The binder covered a largely polar, lysine- and arginine-rich surface of a Bacillus helix-turn-helix transcriptional regulator, formed mainly by helices and neighbouring loops. It was a nanobody, engaging through its framework as well as its CDR loops. Every structure and binding effect described here was predicted by computation, not measured.

Target sequence: MKRFKVKGCRIKQLLHKNYKTQRQIAEDLGYSVTFINDKANFRTALRLDHAQTFAKYLKCNIEDLYEWEEEGD

Starting nanobody: EVKLVESGGGLVQPGGSLRLSCAASGSGSNLDNMGWYRQTPGKQRDLVADISRDGRAFYGDSVKGRFTISRDNTKNTVYLQMNSLKPEDTAVYYCYGDNEDGDEYWGQGTQVTVSS

This is the structural model for those sequences.
């Protein structure tokens, strides 16, 4: 079984599909706006507990937050 | 306040090319991330492409390999080179930008029509 890599991040488009701004999710969940911007633009990946929180807020599963690729594709 | 102004839209035949430009001006116009979304009537805005200040780009699945995003940080301008255009690319294209302070900016949109 090959390992997986993150090919892309879907957080910004999921925010838009849910009619939310980066400020709104920051306020609703008690995160800083800088933290949201960092994650929405994929400068760093979400820690697993944050990933579950984002997925619930965006009405999706954790795996839906990112675009995945098997190594060697 | 930051203003985003798009240009370069228009009518083009299938298989053709267009280049969109979006200039950011005003206080705070040096945006961390800039990009393009598109919208057809009755549908939500979909990601076309997004690019960071250091040049890291991300594309929507339907445009990968056909569109290229780039930016000129000295002019606070983002570009979208659209090649191999298809009728399904017909939409209003919106420039988008954001910064670390959580400010998000949208342009007024430019129409791209791909038709015979």

Residues are numbered sequentially along each chain, not by an antibody scheme. All edits were to the binder, and the starting design was the first running best.

## Trial 1

With p.Asn33Gly and p.Asp98Tyr, the modelled interface deteriorated sharply. Asn33 in CDR1 had rested against target Asn41. Asp98 in CDR3 had formed a salt bridge with target Lys12 and hydrogen bonds with target Gln22, Asn37 and Asn41. The variant had no reliable placement, and the edits' effects could not be separated.

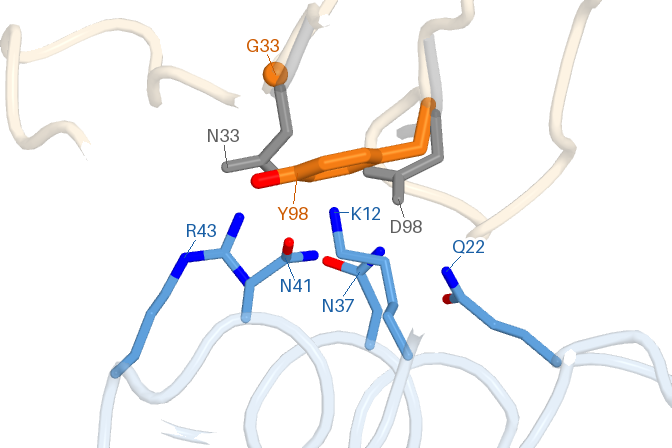
Edits p.Asn33Gly and p.Asp98Tyr overlaid on the earlier pose near target Lys12 and Asn41, with old side chains gray, new ones orange and target residues blue. Only one of the repeated predictions is pictured each time, with dashes for its possible hydrogen bonds; the description keeps to bonds found in a majority of the models.

## Trial 2

On its own, p.Asp98Asn was predicted to bind far more weakly, leaving the binding mode uncertain. Asparagine keeps aspartate's size but loses its charge and swaps an acceptor for a donor, so the network around target Lys12 probably needed the carboxylate.

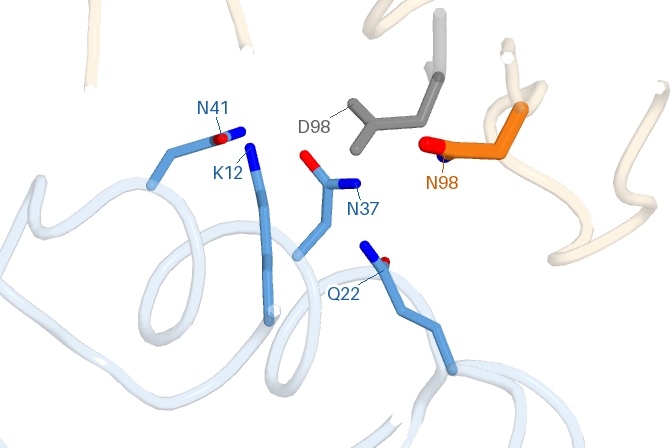
Edit p.Asp98Asn with target Lys12, Gln22, Asn37 and Asn41.

## Trial 3

Combining p.Asp98Asn with p.Asn99Phe gave what was expected to be a much weaker binder. Asn99 had hydrogen-bonded to target Asn37 through its backbone. Phenylalanine did not restore a dependable pose, and its own effect remained hidden.

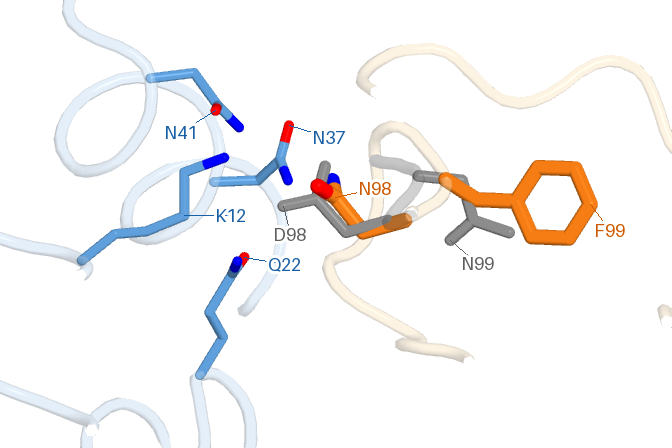
Edits p.Asp98Asn and p.Asn99Phe overlaid on the earlier pose near target Lys12 and Asn37.

## Trial 4

After p.Asp98Lys and p.Gly102Ile, the modelled interface deteriorated severely, with no trustworthy pose. Lys98 would have brought positive charge toward target Lys12. Isoleucine added bulk where the Gly102 backbone had bonded to target Arg23, though its share was unknown.

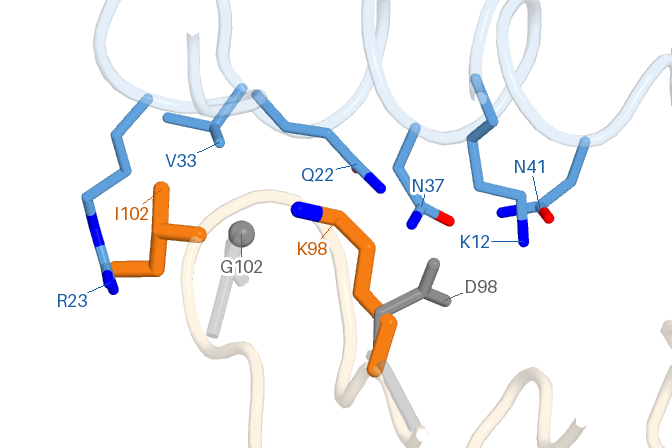
Edits p.Asp98Lys and p.Gly102Ile overlaid on the earlier pose near target Lys12 and Arg23.

## Trial 5

The p.Asn33Ser variant was predicted to bind more tightly and became the running best. Asparagine had leaned on target Asn41, whereas serine hydrogen-bonded to target Lys12, its small hydroxyl apparently suiting the space beside that amine. Binder Tyr37 and Phe58 gained packing on target Gln13 and Glu67, respectively, while binder Arg56 lost its bond to the target Phe42 backbone.

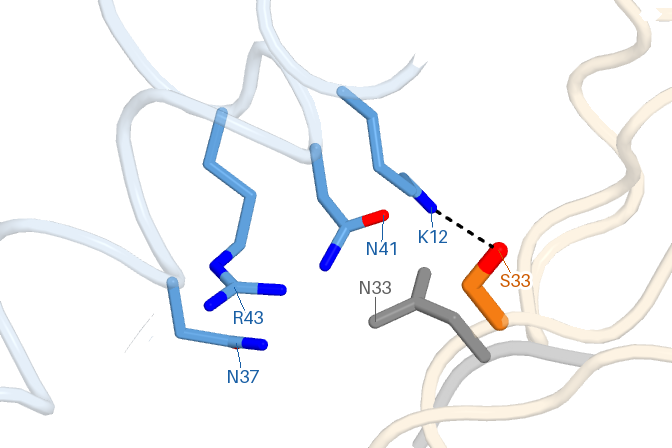
Edit p.Asn33Ser with target Lys12 and Asn41.

## Trial 6

Introducing p.Tyr96Asp made the modelled interface deteriorate greatly. This CDR3 tyrosine had lain against target Lys12 and His16 and hydrogen-bonded to target Gln22. No convincing pose emerged, plausibly because aspartate lacked the ring's surface and reach.

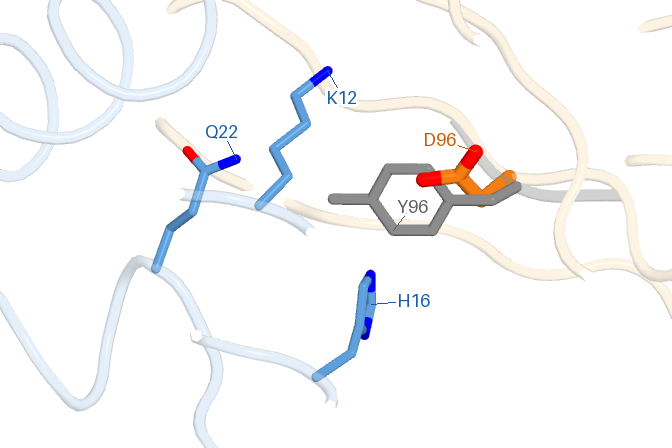
Edit p.Tyr96Asp with target Lys12, His16 and Gln22.

## Trial 7

The p.Asp50Trp design was expected to be a weaker binder. In CDR2, a salt bridge to target Lys12 gave way to packing on target Lys12 and Asn41, and binder Tyr96 lost its bond to target Gln22. New contacts elsewhere, with target Tyr19 and Phe42, evidently did not compensate.

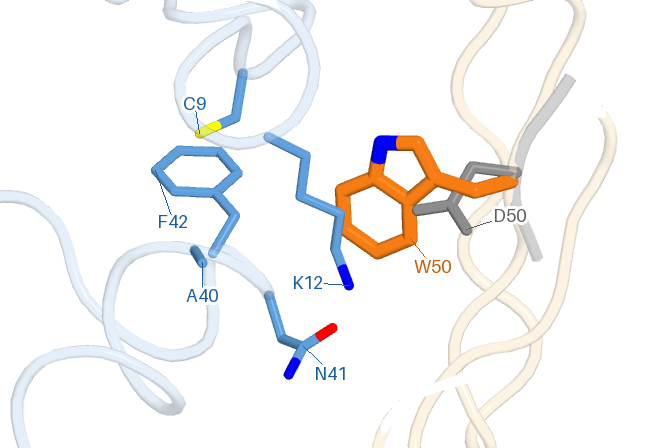
Edit p.Asp50Trp with target Lys12, Asn41 and Phe42.

## Trial 8

Together, p.Asp32Ser and p.Tyr96Pro were predicted to make binding much weaker. Position 32 in CDR1 went from grazing target Asn37 and Arg43 to hydrogen-bonding with Arg43. Pro96, however, kept no lasting contact, and binder Asp98 lost its bond to target Asn37. Removing the tyrosine seemed the likelier cause.

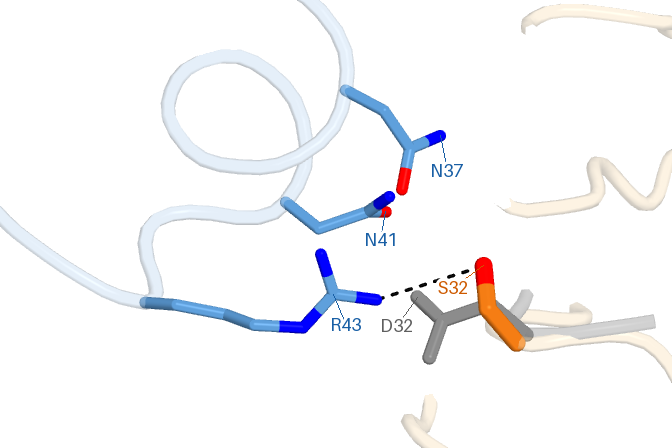
Edit p.Asp32Ser with target Asn37, Asn41 and Arg43.

## Trial 9

The modelled interface under p.Tyr96Arg and p.Asn99His deteriorated drastically, and the binder could not be placed with confidence. Arginine would have replaced the ring beside target Lys12 with a like charge. Histidine might also have disturbed the backbone bond to target Asn37.

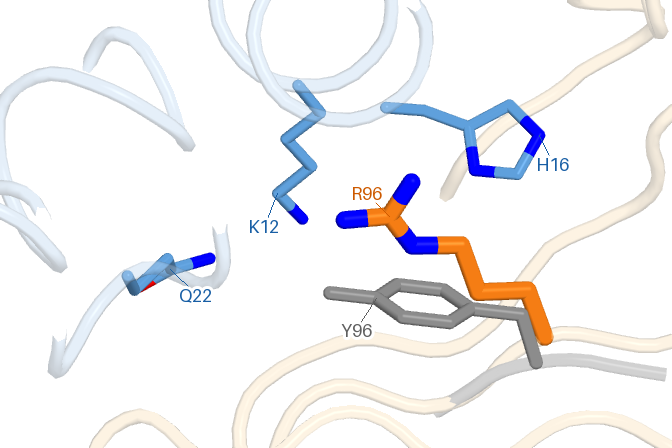
Edit p.Tyr96Arg with target Lys12, His16 and Gln22.

## Trial 10

The pair p.Glu100Lys and p.Asp103Leu left predicted binding about the same and was not kept. Glu100 had only skimmed the target, while Lys100 packed on target Arg43 despite their like charges. Leu103 replaced a salt bridge to target Arg23 with packing, and binder Asp61 gained one to target Arg10. These CDR3 positions were either tolerant, or the changes offset each other.

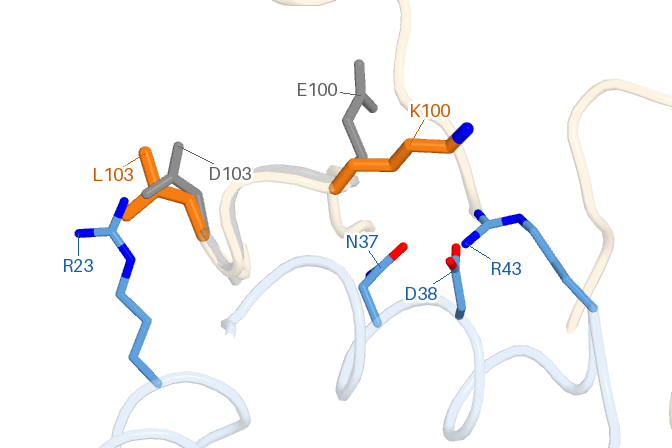
Edits p.Glu100Lys and p.Asp103Leu with target Arg23 and Arg43.

## Trial 11

Carrying p.Phe58Trp and p.Asp98Ser, the nanobody was expected to be a far weaker binder. Phe58 in CDR2 had packed on target Gly8 and Glu67, but the variant yielded no credible pose. Losing the Asp98 carboxylate again could have been enough.

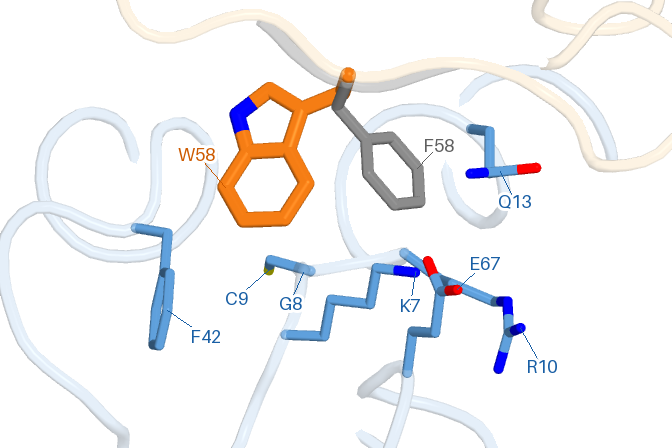
Edit p.Phe58Trp overlaid on the earlier pose near target Gly8, Phe42 and Glu67.

## Trial 12

With p.Phe58Leu and p.Tyr96Asp, predicted binding was weaker. Leu58 touched target Glu67 but no longer Gly8. Asp96 formed a salt bridge to target Lys12, which apparently did not make up for the lost contacts. Why the decline was milder than with p.Tyr96Asp alone was unclear.

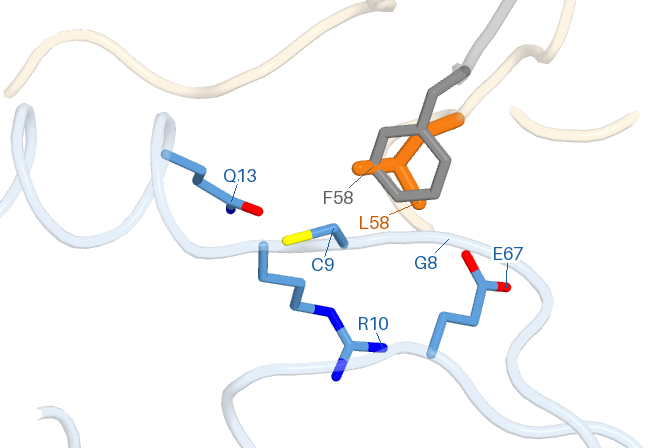
Edit p.Phe58Leu with target Gly8 and Glu67.

## Trial 13

Following p.Ser52Arg, the modelled interface was essentially unchanged, and the edit was dropped. Serine in CDR2 had made no stable contact, whereas arginine packed on target Asn41 and bonded to its backbone. Binder Arg56 lost its own bond to that backbone, suggesting a mere handover.

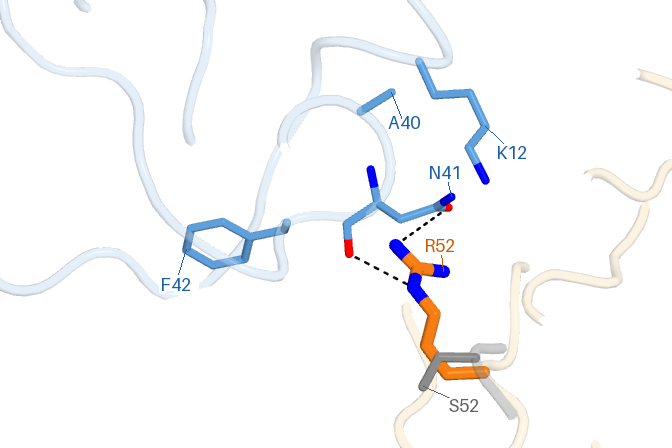
Edit p.Ser52Arg with target Asn41 and Phe42.

## Trial 14

The p.Glu100Gly variant was predicted to bind more weakly. Glutamate had only brushed target Val33, Thr34 and Asn37, and glycine still brushed Asn37. The contacts did not explain the decline, though glycine may have loosened CDR3.

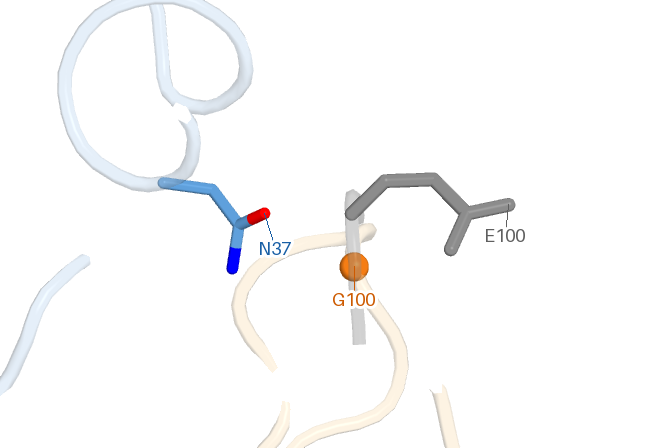
Edit p.Glu100Gly with target Asn37.

## Trial 15

With p.Ser52Leu and p.Asp54Glu, the modelled interface improved, and both edits entered the running best. Neither CDR2 position had engaged the target consistently. Now Leu52 packed on target Asn41 and Arg43, and Glu54 formed a salt bridge to Arg43, presumably through its longer reach. Binder Arg56 regained its bond to the target Phe42 backbone, and binder Phe58 traded target Glu67 for Phe42. Neither edit could be credited alone.

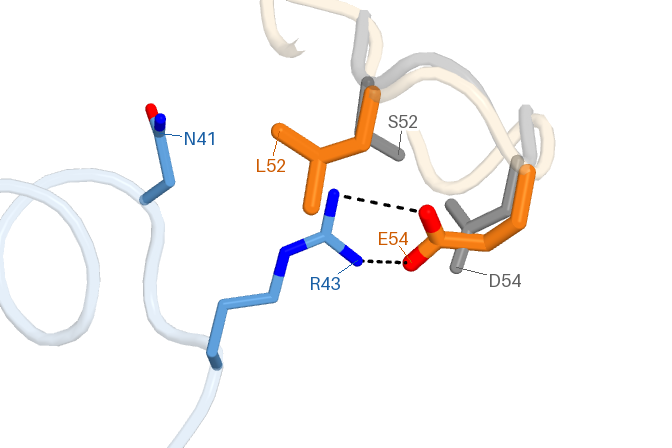
Edits p.Ser52Leu and p.Asp54Glu with target Asn41 and Arg43.

## Trial 16

Applying p.Leu52Thr and p.Arg56Leu produced what was expected to be a much weaker binder. The shorter Thr52 kept target Asn41 but lost Arg43. Leu56, lacking a side-chain donor, gave up the bond to the target Phe42 backbone and made only glancing contact. Either loss may have mattered.

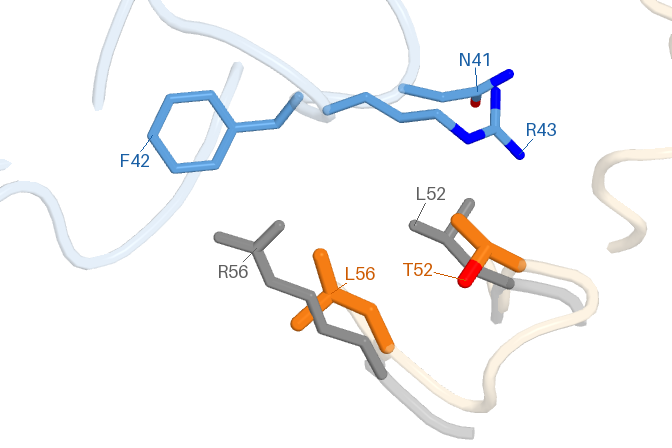
Edits p.Leu52Thr and p.Arg56Leu with target Asn41, Phe42 and Arg43.

## Trial 17

The design with p.Gly102Ala and p.Asp103Glu was predicted to bind more tightly and became the running best. Gly102 had by then made only faint contact, whereas alanine's methyl packed on target Gln22 and Val33. Glu103 hardly reached target Arg23, forfeiting aspartate's salt bridge. Better filling and a stiffer loop at position 102 were plausible causes, but alanine was never tested alone.

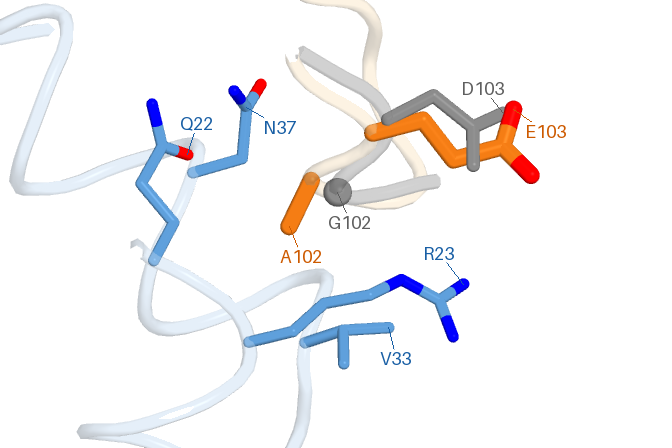
Edits p.Gly102Ala and p.Asp103Glu with target Gln22, Arg23 and Val33.

## Trial 18

By itself, p.Phe58Trp left the modelled interface about the same and was not kept. Tryptophan retained target Gly8 but lost Phe42, while binder Tyr37 gained packing on target Gln13. This tolerance, although on a later design, pointed to p.Asp98Ser as the problem in trial 11.

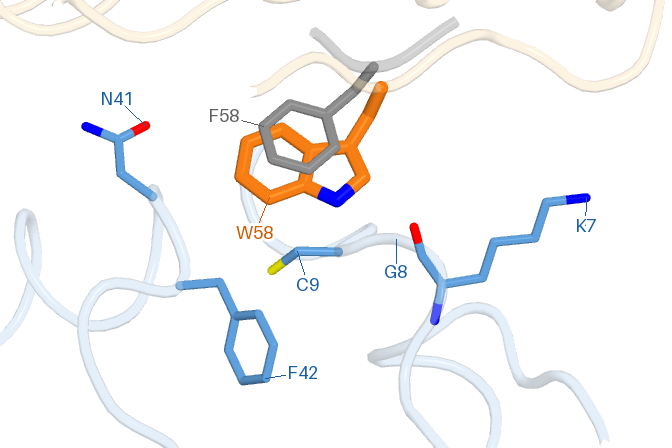
Edit p.Phe58Trp with target Gly8 and Phe42.

## The overall best

The trial 17 design was the overall best, carrying p.Asn33Ser, p.Ser52Leu, p.Asp54Glu, p.Gly102Ala and p.Asp103Glu. It had a confidently modelled interface and was predicted to bind far more tightly than the start.

Final nanobody: EVKLVESGGGLVQPGGSLRLSCAASGSGSNLDSMGWYRQTPGKQRDLVADILREGRAFYGDSVKGRFTISRDNTKNTVYLQMNSLKPEDTAVYYCYGDNEDAEEYWGQGTQVTVSS

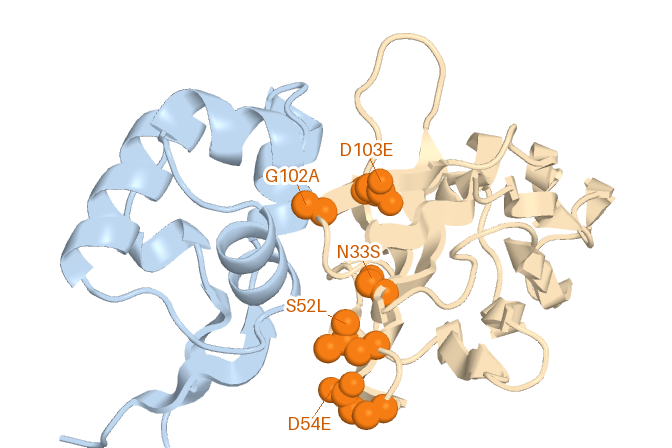
The whole final complex, with the target pale blue, the binder pale orange and side chains that differ from the start as orange spheres.

## What the target wanted

The predictions favored surrounding target Lys12 with binder carboxylates at 98 and 50, a small hydroxyl at 33 and tyrosine at 96. Binder Tyr96, Glu104 and framework Tyr37 and Trp106 also enclosed target His16, although only the first was varied.

Along target Asn41, Phe42 and Arg43, the favored combination was binder leucine at 52, glutamate at 54 and arginine at 56, with an aromatic ring at 58 over target Gly8. Near target Gln22 and Val33, a small nonpolar residue at binder 102 fitted well, and the salt bridge from binder 103 appeared dispensable.

The predictions argued against replacing binder Asp98, even with asparagine, or Tyr96, and against tryptophan at 50, glycine at 100, or threonine at 52 paired with leucine at 56. They favored keeping the charged core intact while adding modest contacts around it.